Student: The target is a YdhG-like domain-containing protein, with this sequence: MGKQGPMPSFETIDDYIAHQPKPVQAVLQELRTIIKEAAPDTVEVLNYKVPAFTLVPGGKRDQQIMMAGYAKFVGFYPFPTVMTAFKEELTGYKTGKGSVQFPLDKPLPKDLIKRMVIYRHQEILKNWKSGLKTE

The starting nanobody, numbered sequentially along its chain, is: QVQLQESGGGLVQAGGSLRLSCAASGRTFSIWAMGWFRQAPGTEREFVAAIGKIIGSTYYADSVKGRFTISIDKAKNTVYLQMNSLKPEDTAVYYCAAATVSGRRGNTTYWGQGTQVTVSS

Predicted structure:
């Protein structure tokens, strides 16, 4: 990402993507498609003007997956526990606590992304069943 | 707001199979997961399997993994539990559960009335 001024206001994820450079738009649309293939009934929202995908209807940020466009890469935010679980498969990428960077000039790892989305949803299911142990 | 109706329970010999069904009605648009729990006499209700409506991912208790398969028909809001290689230890009342988003709590769980599964040795 180059230098940035005040963060622009966006109404939809479509609007957010349209404001990105053309190469970034293409990769964001592909990433969006991959996420929606893994989570067909997800609802797209904007968190602080950043695209997010809910894994539970009305879910808060800990029940969402995010993506963002930058000058030289696309950021994918599957949640810190997912980053830990997939650590070995992510060694070829730049990563943070809850994020991985996908370079614009390399194909997106479609299968890896889908598995990370599914893994996060399985964690959310596990949390639900744990809360129901005994009434 | 959500009503759940189980069916498919019964008596089966060890090693046999049964398929449970659970149909949801009412405010089904709020359901994000469905699952099965079971309770044998003198025990606490225990988790069996769950499936997420948004992703279709599944999660199983260790005791049933590899033998039971949960699936969902989203159009009918019906969840199924295919139970294979049944053991006497699987004998229990099986309850359907649906996770919903409700108010400020985030999750409200609705329960069915249960269906008896009895596995004879």
């Amino acid at each position: 990402m180059g230098k940035q001024g005040p963060m622009p206001s966006f109404e939809t994820i479509d609007d957010y993507i349209a404001h990105q450079p053309k190469p970034v738009q293409a990769v964001l649309q592909e990433l969006r498609t991959i996420i929606k293939e893994a989570a067909p009934d997800t609802v797209e929202v904007l968190n602080y003007k950043v695209p997010a995908f809910t894994l539970v209807p009305g879910g808060k940020r800990d029940q969402q997956i995010m993506m963002a466009g930058y000058a030289k890469f696309v950021g994918f935010y599957p949640f810190p526990t997912v980053m830990t679980a997939f650590k070995e498969e992510l060694t070829g990428y730049k990563t943070g606590k809850g994020s991985v960077q996908f370079p614009l000039d390399k194909p997106l790892p479609k299968d890896l992304i889908k598995r990370m989305v599914i893994y996060r949803h399985q964690e959310i299911l596990k949390n639900w069943k744990s809360g129901l142990k005994t009434e | 707001q959500v009503q759940l109706q189980e069916s498919g329970g019964g008596l089966v010999q060890a090693g046999g199979s049964l398929r449970l069904s659970c149909a949801a009605s009412g405010r089904t648009f709020s359901i994000w997961a469905m699952g099965w729990f079971r309770q044998a006499p003198g025990t606490e209700r225990e988790f069996v399997a769950a499936i997420g409506k948004i992703i279709g991912s599944t999660y199983y208790a260790d005791s049933v993994k590899g033998r039971f398969t949960i699936s969902i028909d989203k159009a009918k809001n019906t969840v199924y539990l295919q139970m294979n290689s049944l053991k006497p230890e699987d004998t229990a009342v099986y309850y359907c559960a649906a996770a919903t988003v409700s108010g400020r709590r985030g999750n409200t769980t609705y329960w069915g009335q249960g269906t008896q599964v009895t596995v004879s040795s």

Tutor: All the structures and binding changes here are computational predictions, not experimental observations.

Student: What happens with Gly35 to Glu in the binder's CDR1 and Ile54 to Thr in CDR2?

Tutor: The pair is predicted to be strongly deleterious, and yields no reliable pose. Gly35 only grazes the target's Trp128, so glutamate may force a charge into a tight space. Threonine also offers less nonpolar surface where Ile54 meets target Asp41, Leu55, Val56 and Pro57.

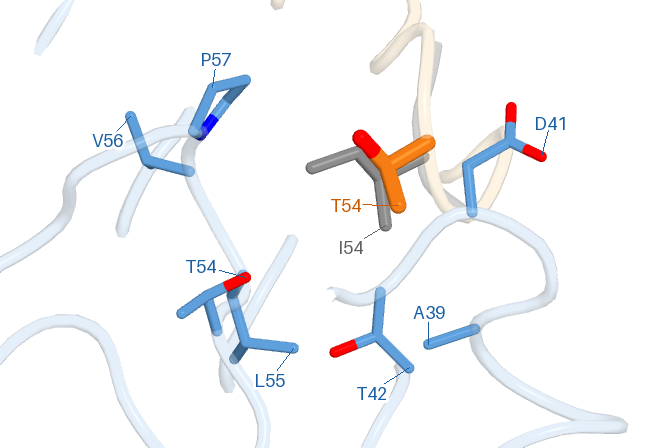
Ile54 to Thr is overlaid on the earlier pose near Asp41 and Leu55 to Pro57, with the old side chain gray, the new orange and target residues blue. Each close-up shows one of several predicted models, with close polar atoms joined by dashes; a bond that most other predictions lack is treated as absent in the text.

Student: And Trp32 to Lys in CDR1, with Tyr59 to Gln in CDR2?

Tutor: This is expected to hurt badly, again leaving no trustworthy pose. Trp32 lies against the target's Val56, Pro57, Ile124 and Trp128, a hydrophobic patch that probably suits lysine poorly. Glutamine removes the ring resting on target Lys126 and Lys129.

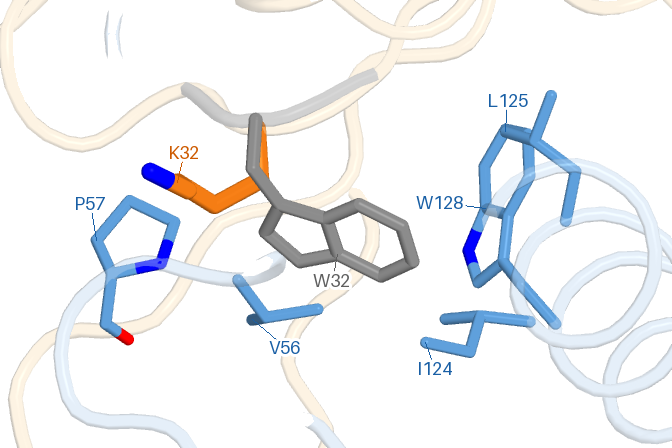
Trp32 to Lys is overlaid on the earlier pose among Val56, Pro57, Ile124 and Trp128.

Student: What about Tyr59 to Phe, with Ala99 to Leu in CDR3?

Tutor: That is computed to be very unfavorable, without a dependable pose. Phenylalanine drops only a hydroxyl, whereas leucine adds bulk where Ala99 meets the target's Trp128. Crowding is plausible but unproven.

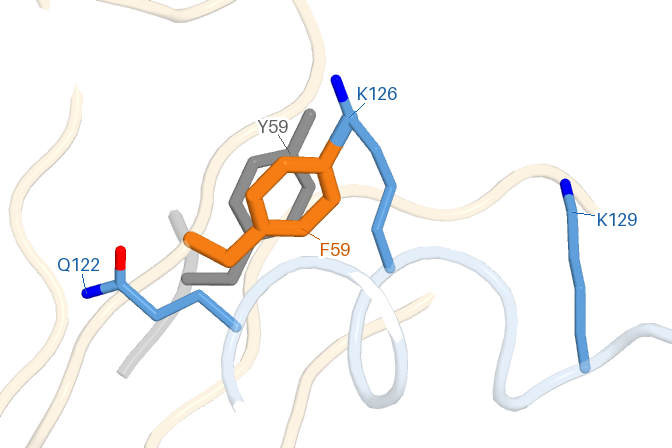
Tyr59 to Phe appears beside Gln122, Lys126 and Lys129.

Student: Trp32 to Thr, with Ser57 to Ala in CDR2?

Tutor: The variant is predicted to be highly deleterious, and its placement is uncertain. Threonine probably cannot span the patch Trp32 covers, and alanine cannot make Ser57's hydrogen bond to the target's His121.

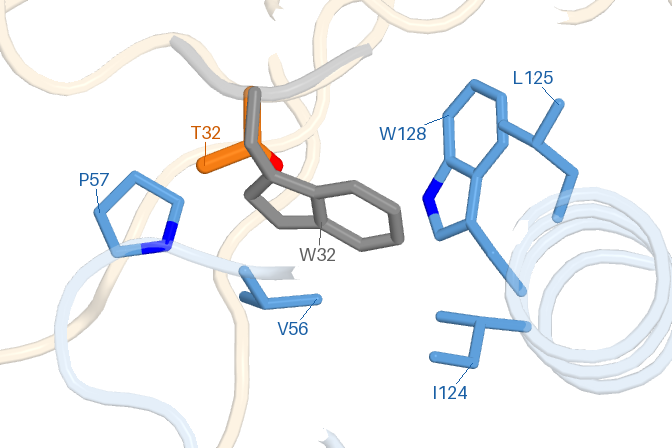
Trp32 to Thr is overlaid on the earlier pose near Val56, Pro57, Ile124 and Trp128.

Student: How do Trp32 to Phe and Ile54 to Tyr fare?

Tutor: They are expected to hurt. Phe32 keeps the target's Val56 and Pro57 but misses Ile124 and Trp128, suggesting the smaller ring lacks reach. Tyr54 retains target Asp41 and Pro57 while losing Leu55 and Val56.

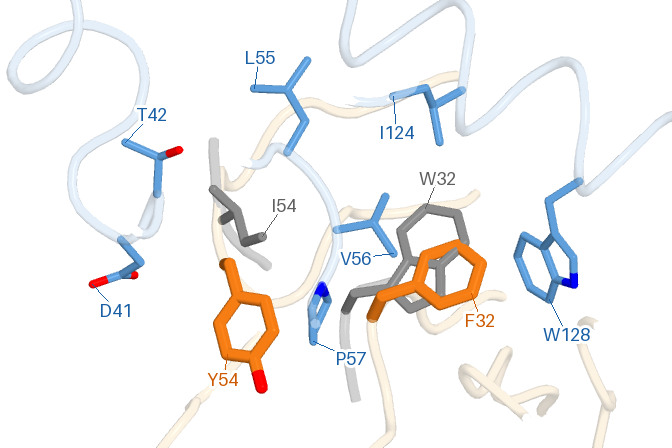
Trp32 to Phe and Ile54 to Tyr are shown with Asp41, Leu55 to Pro57, Ile124 and Trp128.

Student: And Ala33 to Pro in CDR1, with Tyr59 to Thr?

Tutor: These are computed to be strongly unfavorable, with no credible pose. Proline could distort the backbone where Ala33 touches the target's Trp128, and threonine may be too short for the target lysines beside Tyr59.

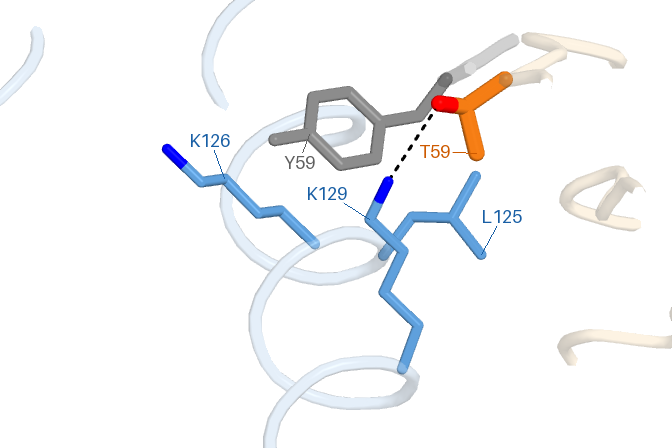
Tyr59 to Thr is drawn near Leu125, Lys126 and Lys129.

Student: What about Ser57 to Val and Tyr59 to Leu?

Tutor: This pair is predicted to be beneficial and becomes the running best. Val57 stays against the target's Gln122 but gives up the His121 hydrogen bond. Leu59 keeps target Lys126 and trades Lys129 for Leu125, which the binder's Trp32 now also reaches. Better nonpolar packing on this helix may outweigh the losses, which include the backbone hydrogen bond from the binder's Thr58 to Gln122.

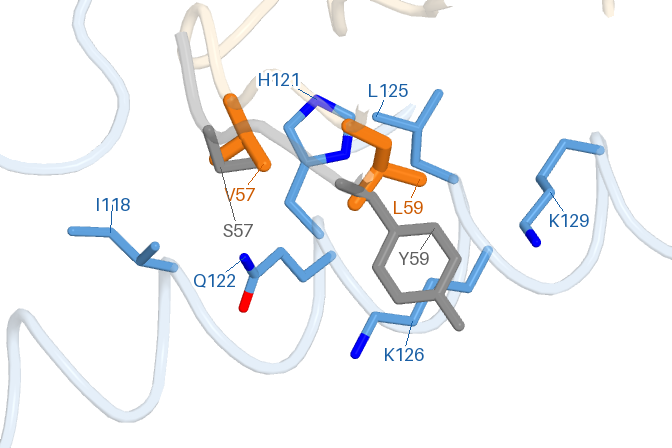
Ser57 to Val and Tyr59 to Leu face His121, Gln122, Leu125, Lys126 and Lys129.

Student: From there, Gly52 to Leu in CDR2 and Ala97 to Lys in CDR3?

Tutor: The combination is computed to be unfavorable. Leu52 rests against the target's His121 and Leu125, which glycine hardly reached, and Lys97 retains contact with target Trp128. But the pose shifts, and the binder's Trp32, Ile54 and Ile55 lose some packing. Lysine's charge may be awkward in these nonpolar surroundings.

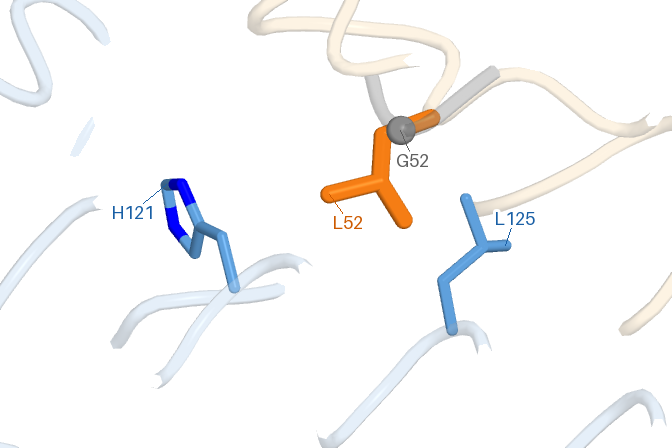
Gly52 to Leu is shown beside His121 and Leu125.

Student: Ile54 to Tyr, with Leu59 to Tyr?

Tutor: Against the running best, that is expected to hurt. Tyr54 loses Ile54's contact with the target's His121, and Tyr59 exchanges target Leu125 for Lys129. The binder's Ile55 also leaves target Val117 and Ile118, so reduced hydrophobic packing could be responsible.

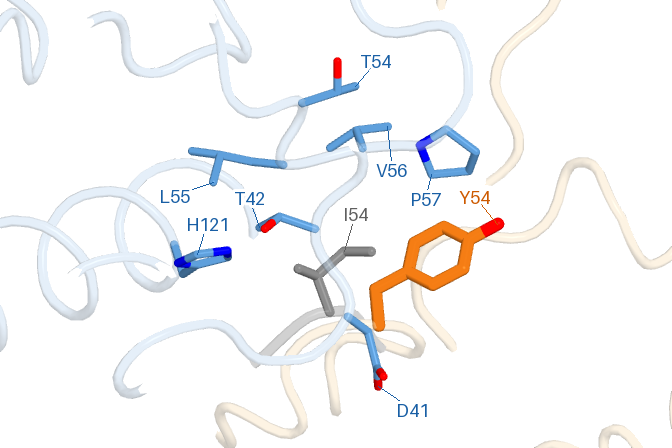
Ile54 to Tyr appears with Asp41, Pro57 and His121.

Student: What of Gly35 to Phe and Ala99 to Gly?

Tutor: They are predicted to be severely deleterious. Phe35 reaches the target's Leu125, Trp128, Lys129 and Leu132, yet Gly99 scarcely meets Trp128. That tryptophan also loses its packing with the binder's Ala97 and its hydrogen bond with Thr109. The new ring may disrupt an existing fit, so added contacts need not help.

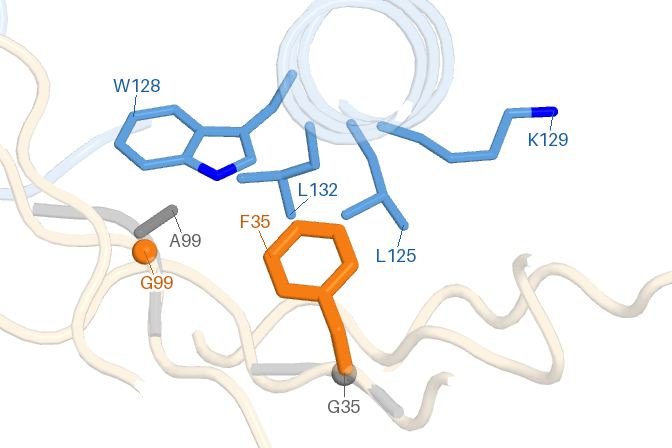
Gly35 to Phe and Ala99 to Gly are drawn with Leu125, Trp128, Lys129 and Leu132.

Student: And Gly52 to Tyr, with Thr109 to Asn in CDR3?

Tutor: This variant is computed to be favorable and takes over as the running best. Tyr52 appears to fill space glycine left empty, contacting the target's His121, Ile124 and Leu125 and hydrogen bonding to its Leu55 backbone. Asn109 preserves threonine's hydrogen bond to target Trp128 and contact with Leu132, while its amide adds a bond to Glu135. Either substitution could account for the gain.

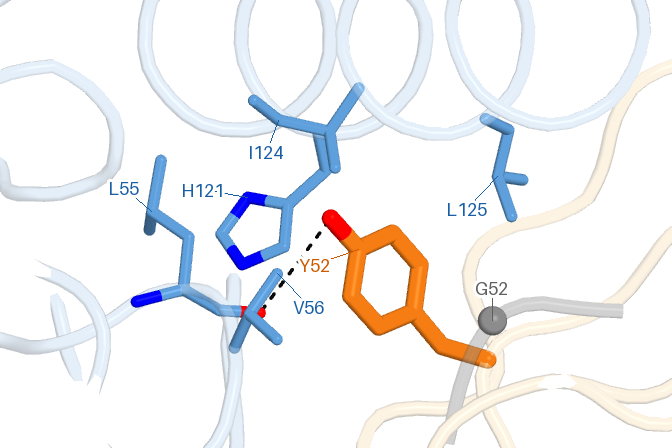
Gly52 to Tyr is shown among Leu55, His121, Ile124 and Leu125.

Student: Trp32 to Tyr, with Tyr52 to Gly?

Tutor: Expect this to hurt considerably. Like phenylalanine, Tyr32 touches the target's Val56 and Pro57 but not Ile124 or Trp128. Gly52 surrenders the ring's packing and hydrogen bond, so both substitutions probably leave the target helix less covered.

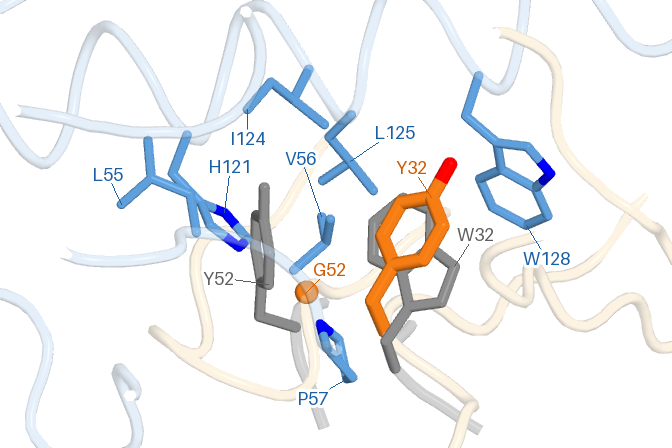
Trp32 to Tyr and Tyr52 to Gly appear with Leu55 to Pro57, His121, Ile124, Leu125 and Trp128.

Student: How about Trp32 to Ile and Ala99 to Asn?

Tutor: These are predicted to be very deleterious, and no convincing pose emerges. Isoleucine is hydrophobic but lacks tryptophan's broad face, while asparagine puts a larger, polar group where alanine meets the target's Trp128. Either might spoil the fit.

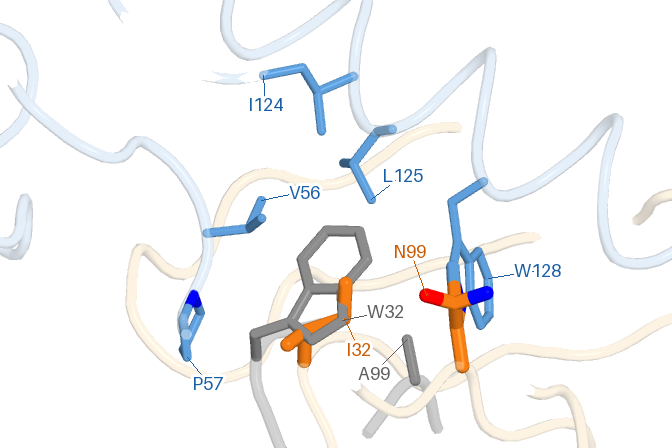
Trp32 to Ile is drawn near Val56, Pro57, Ile124 and Trp128.

Student: Tyr52 to Phe, with Ala97 to Val?

Tutor: The pair is expected to help, and is carried forward as the running best. Phe52 loses the hydrogen bond to the target's Leu55 but keeps His121, Ile124 and Leu125 and adds Val56, suggesting the ring matters more than the hydroxyl. Val97 retains target Trp128 and extends its nonpolar contact to Leu132.

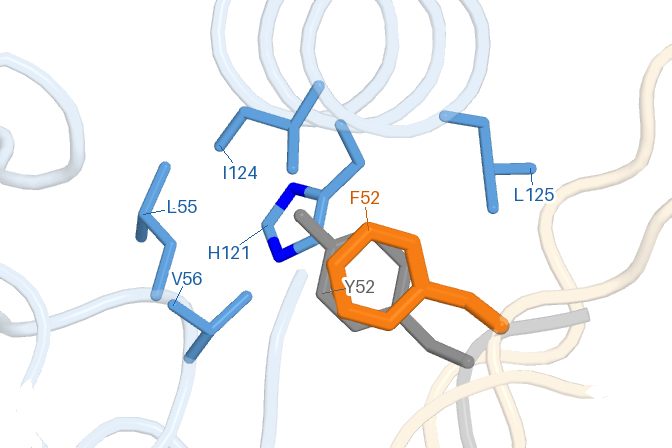
Tyr52 to Phe is shown with Leu55, Val56, His121, Ile124 and Leu125.

Student: And Phe52 to Gly, with Ile54 to Tyr?

Tutor: That is computed to be unfavorable. Gly52 loses the target's Val56 and Ile124 and only brushes His121 and Leu125. Tyr54 adds target Pro57 to the existing Asp41 contact, and the binder's Lys74 forms a salt bridge with Asp41, but these apparently cannot make up for the missing ring.

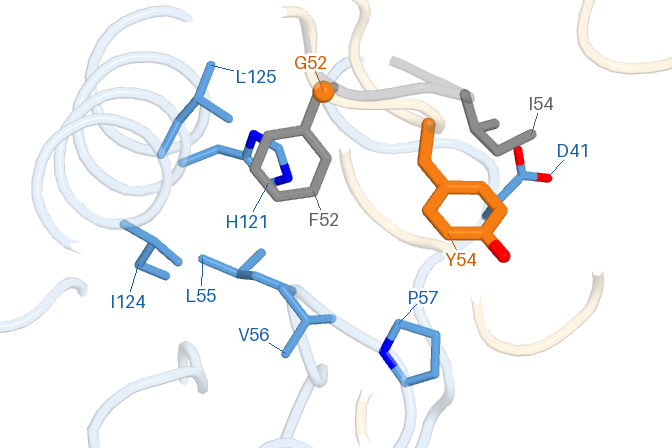
Phe52 to Gly and Ile54 to Tyr appear with Asp41, Val56, Pro57, His121, Ile124 and Leu125.

Student: Which design is best overall?

Tutor: The one carrying Phe52, Val57, Leu59, Val97 and Asn109. It is predicted to be far more favorable than the start, with moderate confidence in its interface. Its sequence is: QVQLQESGGGLVQAGGSLRLSCAASGRTFSIWAMGWFRQAPGTEREFVAAIFKIIGVTLYADSVKGRFTISIDKAKNTVYLQMNSLKPEDTAVYYCVAATVSGRRGNTNYWGQGTQVTVSS

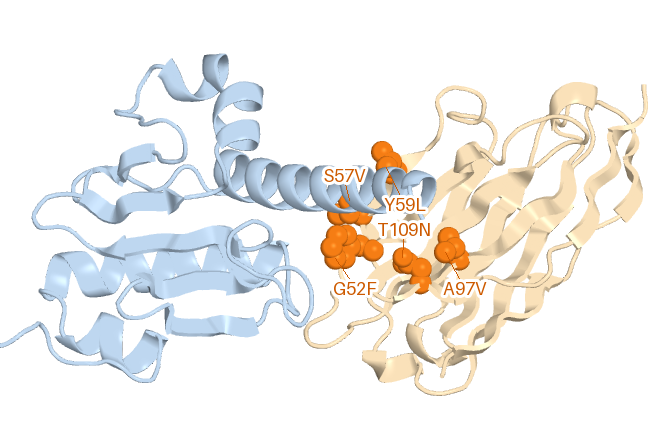
The final complex has the target pale blue, the binder pale orange and side chains that differ from the start as orange spheres.

Student: So what does this target want from a binder?

Tutor: The predictions favor nonpolar coverage of its helical face from His121 to Leu132, especially Trp128, and of the neighboring Val56 and Pro57. On the binder, that means tryptophan at 32 to span helix and loop, an aromatic ring at 52, and aliphatic Val57 and Leu59 along the helix. Around the target's Trp128, they favor compact Ala33, Gly35, Val97 and Ala99, with Asn109 supplying hydrogen bonds.

They argue against replacing Trp32 or Ala99, stripping the ring from 52, putting tyrosine at 54, adding bulk at 35, or placing charges at 35 or 97. Because every substitution came paired with another, these preferences remain inferences.